The target is ribonuclease VapC from Archaea.

Target sequence: MRCLDSTFLIDLLKGDDAAAAKMRELESLGETVSLPAPCLAEVLLGAHFKGGDLLRDTLDVVARLDVLEVDAAVAGEAGRLGAELLRRGQSLPTTDLLIAAATRLSGQVLVTRDTDFARIPGLAIEGY

Starting binder, the first running best: QRGRPLTPEEERNAEIARRKLEEAERAGAPESVLATYSWGASDGGADDPKTVAGIAMAARMFSPQNVSPEERRRKLAFYRELAQ

No laboratory binding measurement informs what follows; the structures and the outcomes alike are computed predictions.

## Step 1: positions 13, 31, 39 and 71

Four mutations arrive together: asparagine 13 to arginine, glutamate 31 to arginine, tryptophan 39 to phenylalanine and glutamate 71 to alanine. In the running best, Asn13 on helix 1 packs against target Phe49. On helix 2, Glu31 forms a salt bridge with target Arg113, while Trp39 lies over target Ile10, Leu13, Lys14, Gly46, Ala47 and Leu54 and hydrogen-bonds to Thr58. Glu71 has no steady contact.

It is this foursome that is being evaluated, and the resulting binder is predicted to be looser than the running best, which stays as it was. Phe39 keeps the packing but loses the hydrogen bond, and Arg31 loses the salt bridge. A likely contributor is that arginine puts a positive charge where target Arg113 favors a negative one.

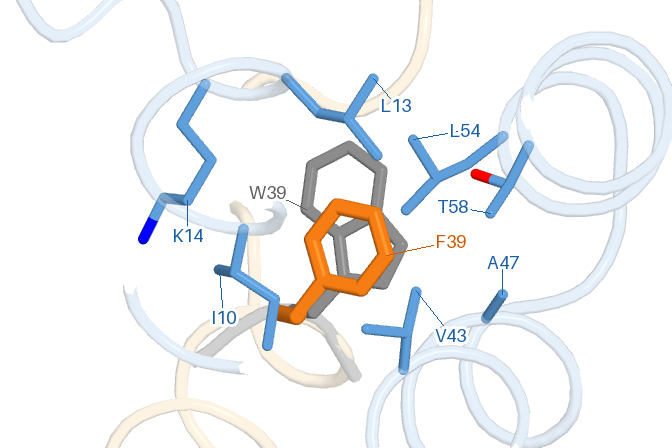
Tryptophan 39 to phenylalanine, with the old side chain in gray, the new one in orange and target residues including Ile10, Leu13, Leu54 and Thr58 in blue. In every panel, a dashed line is a polar contact in that particular model; the text goes by what most predictions agree on, which may be fewer bonds.

## Step 2: positions 6, 50, 75 and 80

The next mutations are leucine 6 to glycine, lysine 50 to tryptophan, lysine 75 to alanine and arginine 80 to phenylalanine. Binder Lys50, on helix 3, rests on target Gly15. Lys75, on helix 4, packs on target Ala63 and hydrogen-bonds to the backbone of Leu65. Leu6 and Arg80 make only slight contact.

Consider the four as a set, which is predicted to worsen binding by a large margin; the running best is kept. The model finds no reliable placement for this binder, so there are no new contacts to read. Alanine 75 cannot make lysine's side-chain hydrogen bond, which may be part of the trouble, but the blame can't be divided.

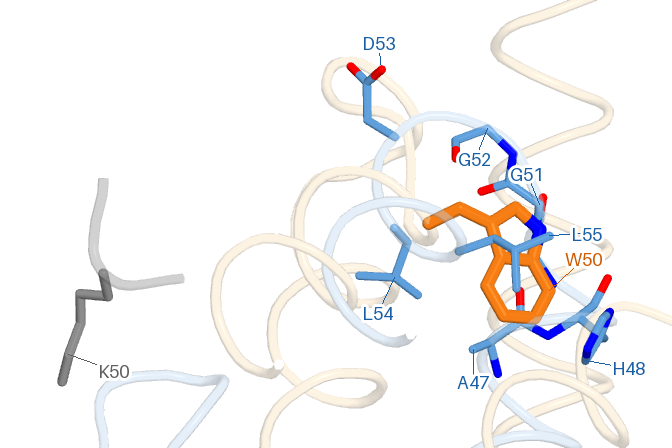
Lysine 50 to tryptophan, laid onto the earlier design's pose, with target residues including Ala47, Lys50, Asp53 and Leu54.

## Step 3: positions 36 and 43

Here threonine 36 to lysine is paired with aspartate 43 to tyrosine. Thr36, on helix 2, hydrogen-bonds to the backbone of target Glu42 and packs on Leu45. Asp43, in the loop that follows, just brushes target Lys50.

With both mutations, the association of this binder with the target is predicted to deteriorate, and neither is carried forward. Lys36 now only grazes target Glu42 and Gly46, and Tyr43 gains nothing over the aspartate. Nearby, binder Ser32 also loses its hydrogen bond to Glu42. Perhaps a long, charged lysine is a poor partner for greasy Leu45.

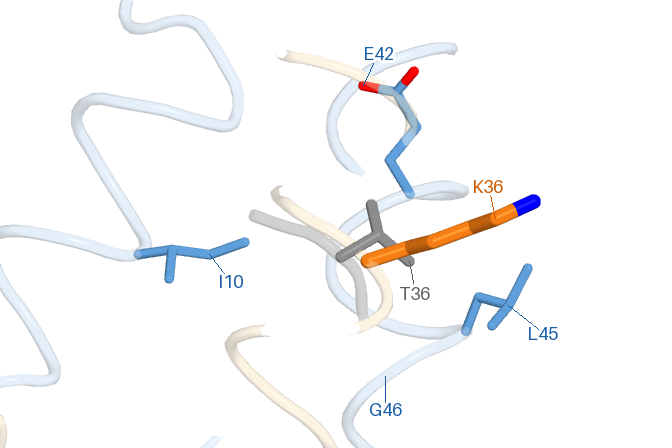
Threonine 36 to lysine, near target Ile10, Glu42, Leu45 and Gly46.

## Step 4: positions 39, 43, 54 and 62

This step combines tryptophan 39 to tyrosine, aspartate 43 to glutamate, glycine 54 to methionine and phenylalanine 62 to aspartate. Trp39 and Asp43 have the contacts already described, and Gly54 lies lightly against target Leu12, Leu13 and Gly15. Phe62, at the end of helix 3, fills a greasy pocket lined by target Leu4, Leu9, Leu12, Met23, Val33, Val61 and Leu65, with Arg64 alongside.

The binder bearing all four is predicted to stick to the target far worse than the running best, which remains in place. Again no dependable pose emerges. The likeliest culprit is Asp62, since a negative charge is badly suited to an oily pocket, though the step doesn't isolate it.

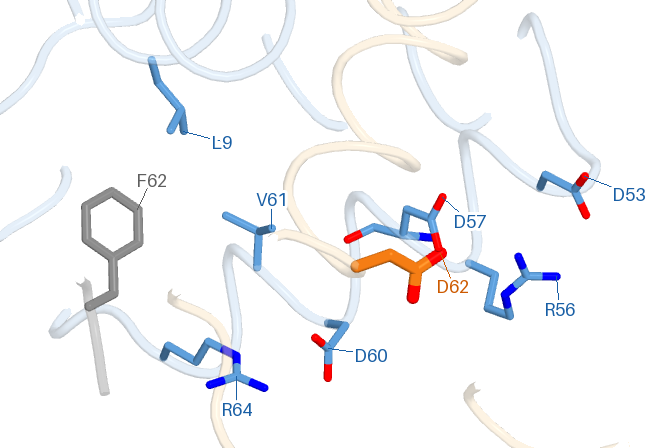
Phenylalanine 62 to aspartate, laid onto the earlier design's pose, with target residues including Leu9, Asp57, Val61 and Arg64.

## Step 5: positions 1, 2, 14 and 57

The mutations are glutamine 1 to arginine, arginine 2 to glutamate, alanine 14 to isoleucine and methionine 57 to tryptophan. Residues 1 and 2, in the leading loop, barely meet target Asp53; Ala14 has no steady contact. Met57, on helix 3, packs on target Ala20 and Arg24.

With these changes, the binder is predicted to bind the target less tightly, so the running best is unchanged. Yet Trp57 reaches further, adding target Leu12 and Met23, and Ile14 now packs on Lys50. Arg1 does come near target Arg56, a like charge, but the contacts as a whole don't explain the loss.

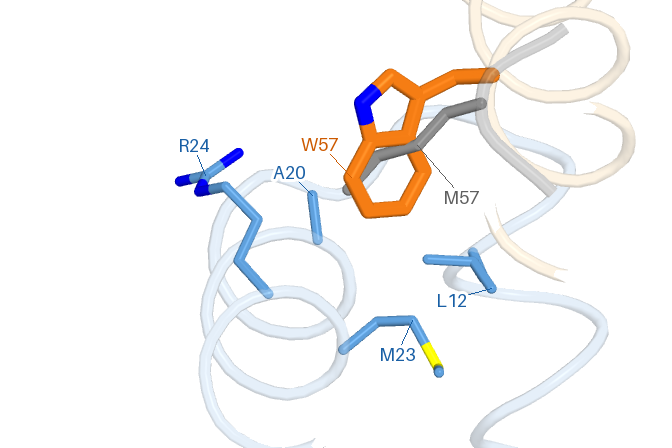
Methionine 57 to tryptophan, beside target Leu12, Ala20, Met23 and Arg24.

## Step 6: positions 35, 71, 75 and 79

Alanine 35 to proline, glutamate 71 to isoleucine, lysine 75 to arginine and tyrosine 79 to phenylalanine come next. Ala35, within helix 2, packs on target Thr7 and Ile10. Tyr79, on helix 4, packs on target Leu40, Leu59, Val62 and Ala63. Lys75 holds the backbone of Leu65, and Glu71 touches nothing steadily.

It is this set that is being evaluated, and the resulting binder is predicted to be a far looser one than the running best, which is retained. No trustworthy pose is available. Proline fits poorly inside a helix, so Pro35 is a reasonable suspect, though not a proven one.

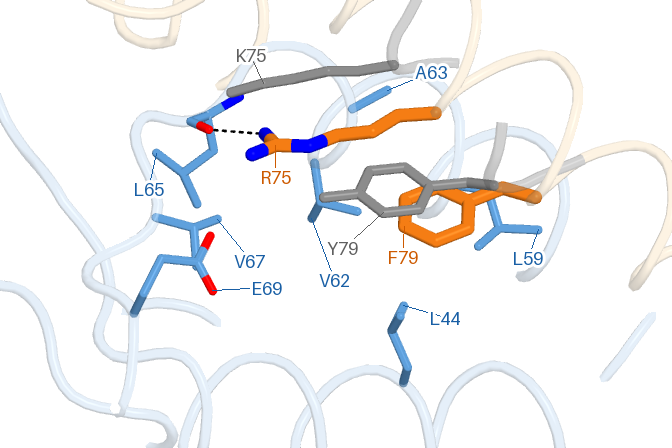
Tyrosine 79 to phenylalanine and lysine 75 to arginine, with target residues including Leu59, Val62, Ala63 and Leu65.

## Step 7: positions 10 and 62

Glutamate 10 to arginine joins phenylalanine 62 to alanine. Glu10, on helix 1, only skims target Lys50, while Phe62 fills the greasy pocket met in step 4.

Consider the pair, which is predicted to leave binding about the same; the running best is not replaced. Ala62 keeps only target Arg64 and Leu65, a striking loss of contact for so little effect. Trp39 picks up target Val43 and Lys50 while losing its hydrogen bond to Thr58, and that shift may compensate in part.

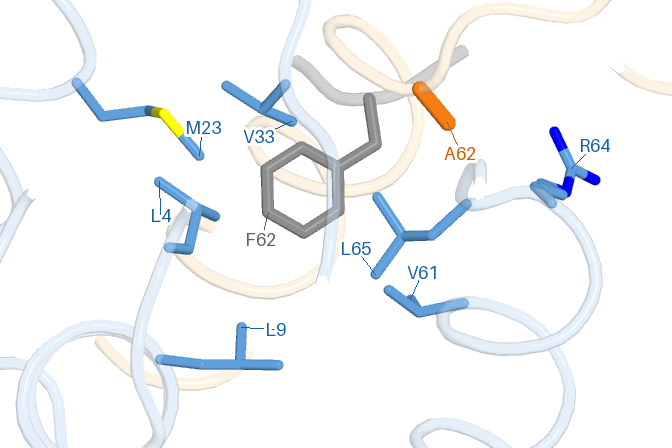
Phenylalanine 62 to alanine, in the pocket formed by target residues including Leu4, Leu9, Met23 and Val33.

## Step 8: positions 3 and 17

Two small mutations are made: glycine 3 to alanine and alanine 17 to glycine. Gly3, in the leading loop, hydrogen-bonds through its backbone to target Asp53. Ala17, on helix 1, packs on target Phe49.

With both in place, the association of this binder with the target is predicted to hold at about the same level, and the running best carries on without them. Ala3 loses the hydrogen bond and Gly17 merely grazes Phe49. Presumably these contacts at the edge contribute little.

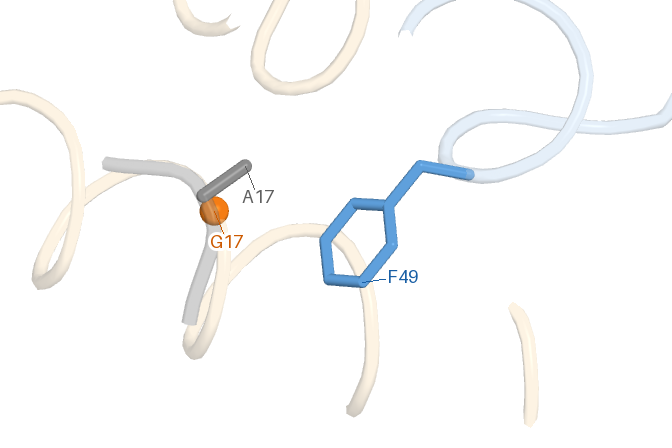
Alanine 17 to glycine, facing target Phe49.

## Step 9: positions 55, 61, 62 and 75

Now isoleucine 55 to phenylalanine, methionine 61 to asparagine, phenylalanine 62 to leucine and lysine 75 to arginine are combined. The first three lie on helix 3: Ile55 packs on target Asp57, Met61 on Met23, Arg24 and Glu27, and Phe62 in its pocket. Lys75 keeps its hold on Leu65.

The binder bearing these mutations is predicted to stick to the target about as well as the running best, which is kept. Phe55 spreads over target Leu13, Leu54, Asp57, Thr58 and Val61, and Arg75 adds a salt bridge with Asp66. Leu62 retains only Arg64 and Leu65. The gains may simply offset the losses.

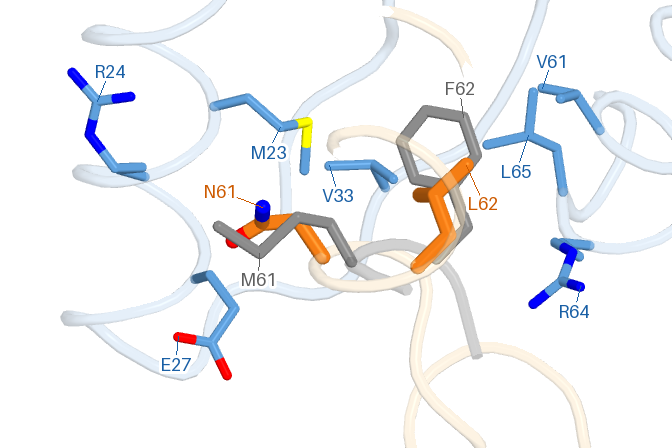
Phenylalanine 62 to leucine and methionine 61 to asparagine, with target residues including Met23, Glu27, Val33 and Leu65.

## Step 10: positions 16 and 31

Isoleucine 16 to valine is tried with glutamate 31 to leucine. Ile16, on helix 1, packs on target Phe49; Glu31 pairs with target Arg113 and touches Asp114.

With the two mutations, the binder is predicted to bind the target less tightly, and the running best stands. Val16 still packs on Phe49. Leu31 still touches Arg113 and Asp114, but it has no charge to offer the arginine, which probably matters more than the small trim at 16.

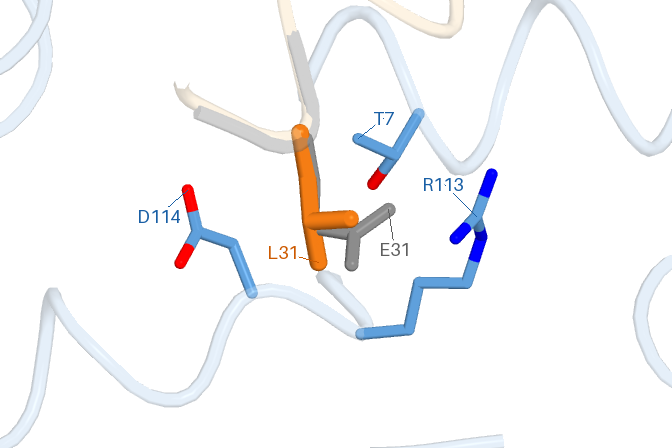
Glutamate 31 to leucine, near target Thr7, Arg113 and Asp114.

## Step 11: positions 39 and 72

Tryptophan 39 to tyrosine returns, this time with arginine 72 to tyrosine. Trp39 has its broad contact and its hydrogen bond to target Thr58. Arg72, on helix 4, packs on target Ala63 and Arg64, with its positive charge close to that of Arg64.

It is this pair that is being evaluated, and the resulting binder is predicted to be a tighter one than the running best. Both mutations are carried forward. Tyr39 keeps the packing and the hydrogen bond, while Tyr72 hydrogen-bonds to target Asp60 and Arg64. Removing the clash of like charges at 72 is a plausible reason, although the two mutations are not separated.

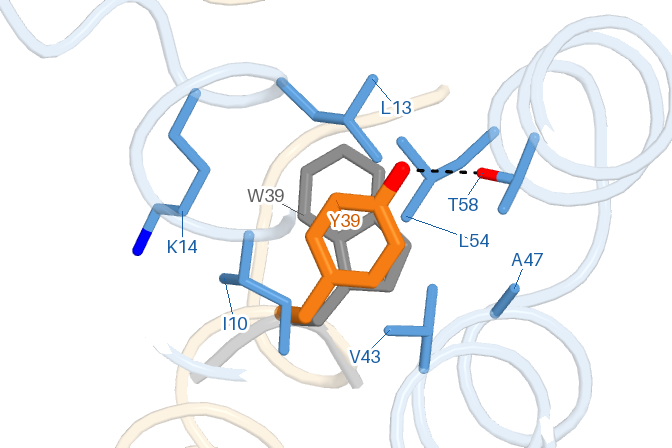
Tryptophan 39 to tyrosine, over target residues including Ile10, Leu13, Ala47 and Thr58.

## Step 12: positions 36, 39, 40 and 52

On that new background come threonine 36 to valine, tyrosine 39 back to tryptophan, glycine 40 to methionine and valine 52 to arginine. Thr36 now packs only on target Leu45, Tyr39 is as just described, Gly40 lightly meets target Gly46 and Lys50, and Val52 touches nothing steadily.

Consider the four together, which are predicted to improve binding; all become part of the running best. Val36 packs on target Ile10 and Glu42. Trp39 adds Val43 and Lys50, with a backbone hydrogen bond to the latter, and Met40 covers Leu45, Gly46 and Phe49. Arg52 remains without contact. The extra greasy surface on helix 2 probably helps, but no single mutation can claim the gain.

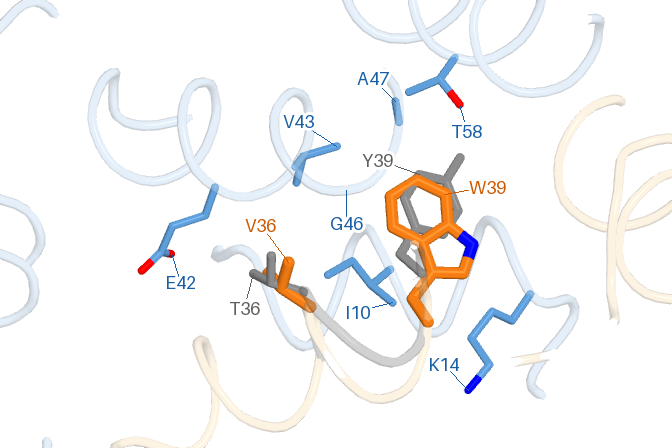
Tyrosine 39 to tryptophan and threonine 36 to valine, with target residues including Ile10, Glu42, Val43 and Ala47.

## Step 13: positions 36, 39, 42 and 66

The mutations are valine 36 to glutamine, tryptophan 39 to phenylalanine, serine 42 to aspartate and asparagine 66 to serine. Val36 and Trp39 have the contacts just gained. Ser42 makes a backbone hydrogen bond to target Lys50, and Asn66, in the loop before helix 4, hydrogen-bonds to the backbone of target Val33 and Arg64.

With all four, the association of this binder with the target is predicted to deteriorate, so the running best does not change. Gln36 leaves Ile10, Phe39 gives up Leu13, Val43 and Lys50, and Ser66 loses its hydrogen bonds. Asp42 keeps the one at Lys50. Reduced greasy cover on helix 2 is one likely reason among several.

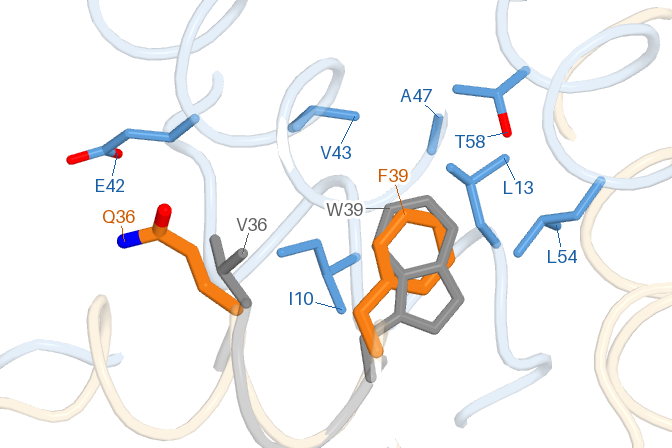
Tryptophan 39 to phenylalanine and valine 36 to glutamine, with target residues including Ile10, Glu42, Val43 and Leu54.

## Step 14: positions 42 and 50

Serine 42 to aspartate reappears, now with lysine 50 to alanine. Ser42 has its backbone hydrogen bond to target Lys50. Binder Lys50 hydrogen-bonds to the backbone of target Gly15 and forms a salt bridge with Asp17.

The binder bearing both mutations is predicted to stick to the target about as well as the running best, which is left unaltered. Asp42 preserves the backbone hydrogen bond, whereas Ala50 sacrifices both of lysine's polar contacts. The contacts don't show why that loss costs so little.

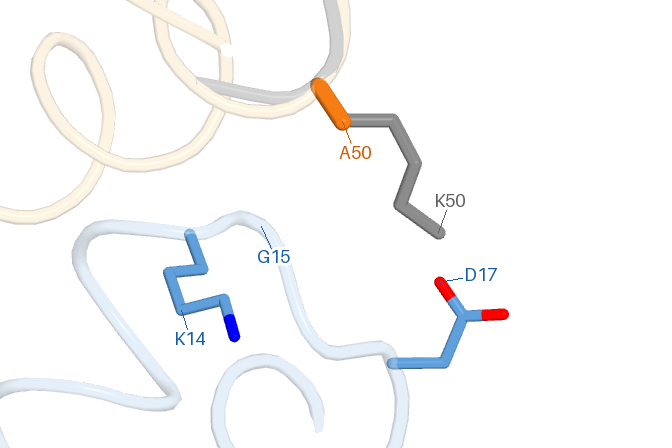
Lysine 50 to alanine, near target Lys14, Gly15 and Asp17.

## Step 15: positions 31, 36, 46 and 67

Glutamate 31 to methionine, valine 36 to alanine, alanine 46 to aspartate and valine 67 to isoleucine are introduced. Glu31 pairs with target Arg113, and Val36 packs on Ile10 and Glu42. Ala46, in a loop, rests on target Asp53; Val67, in another, packs on Arg64, Leu65 and Asp66.

With this set, the binder is predicted to bind the target less tightly, and the running best is retained. Met31 touches Thr7, Arg113 and Asp114 without a salt bridge, and Ala36 scarcely reaches its old partners. Asp46 hydrogen-bonds to the backbone of Asp53 and Leu54 but sits near the like charge of Asp53. Losing the acid opposite Arg113 is a probable contributor, as in steps 1 and 10.

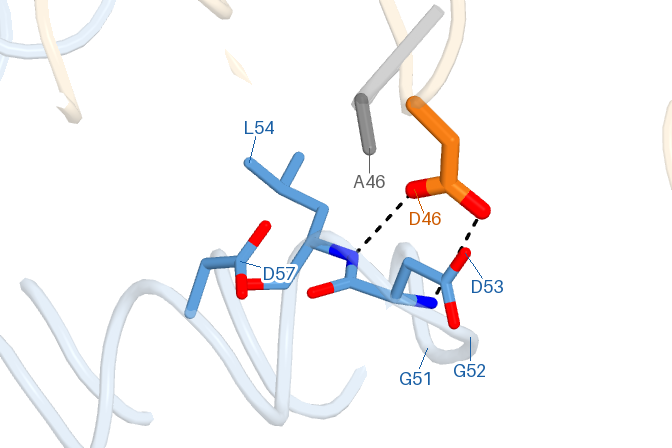
Alanine 46 to aspartate, with target residues including Gly52, Asp53, Leu54 and Asp57.

## Step 16: positions 62, 66, 72 and 76

The mutations are phenylalanine 62 to glutamine, asparagine 66 to aspartate, tyrosine 72 to phenylalanine and leucine 76 to phenylalanine. Phe62 fills its pocket, Asn66 holds the backbone of target Val33 and Arg64, and Tyr72 hydrogen-bonds to Asp60 and Arg64. Leu76, on helix 4, packs on target Leu59, Asp60 and Ala63.

It is this group that is being evaluated, and the resulting binder is predicted to be looser than the running best, which again stays. Gln62 packs only on target Thr32, Asp66 has no steady contact, and Phe72 turns to Leu40, Val62 and Ala63 without a hydrogen bond. Phe76 moves to target Leu40 and Val67. Lost polar contacts at 66 and 72 are a likely part of the cause.

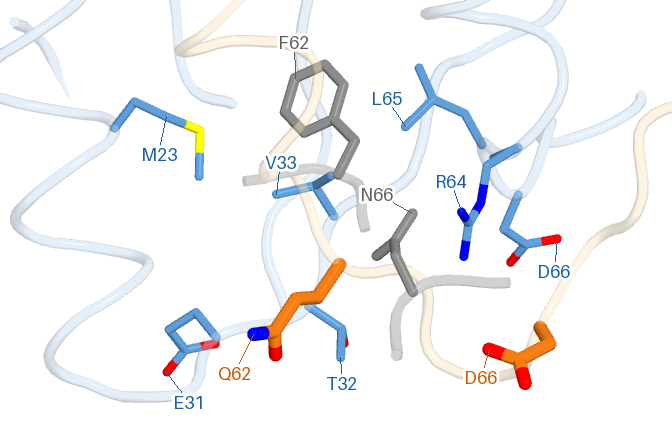
Phenylalanine 62 to glutamine and asparagine 66 to aspartate, with target residues including Met23, Thr32, Val33 and Arg64.

## The best design

The overall best is the binder from step 12. It differs from the start by valine 36, methionine 40, arginine 52 and tyrosine 72, with tryptophan back at 39, and it is predicted to bind far more tightly than the start.

Final binder: QRGRPLTPEEERNAEIARRKLEEAERAGAPESVLAVYSWMASDGGADDPKTRAGIAMAARMFSPQNVSPEEYRRKLAFYRELAQ

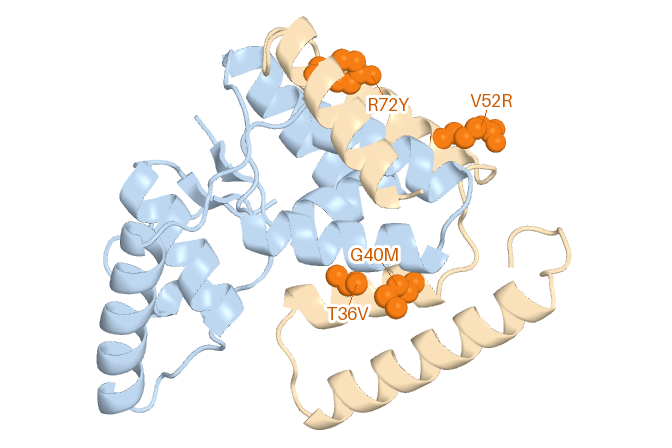
The whole final complex, with the target in pale blue, the binder in pale orange and the side chains that differ from the start as orange spheres.

## What this target wants from a binder

The predictions favor a greasy, well-filled face on helix 2. Position 39 wants a large aromatic: tryptophan and tyrosine both appear in improved designs, while phenylalanine appears only in weakened ones, always in company. Valine at 36 and methionine at 40 suit the surface around target Ile10, Leu45 and Phe49, whereas lysine, glutamine and alanine at 36 all occur in weaker sets.

Position 31 is best kept as glutamate, facing target Arg113; arginine, leucine and methionine each coincide with a predicted loss. At 72, tyrosine can hydrogen-bond to target Asp60 and Arg64, which arginine and phenylalanine do not do here. Asparagine at 66 seems worth keeping for its hold on the target's backbone.

Position 62 calls for a greasy side chain, but not necessarily a big one: alanine and leucine are tolerated in their sets, while aspartate and glutamine occur in losing ones. Binder Lys50 looks replaceable by alanine, despite its salt bridge. The things to avoid are charge in the greasy pocket, positive charge beside target Arg64 or Arg113, and, more tentatively, proline within helix 2 and an acid near target Asp53. Most of these mutations were tried in groups, so each lesson is a lead to test singly.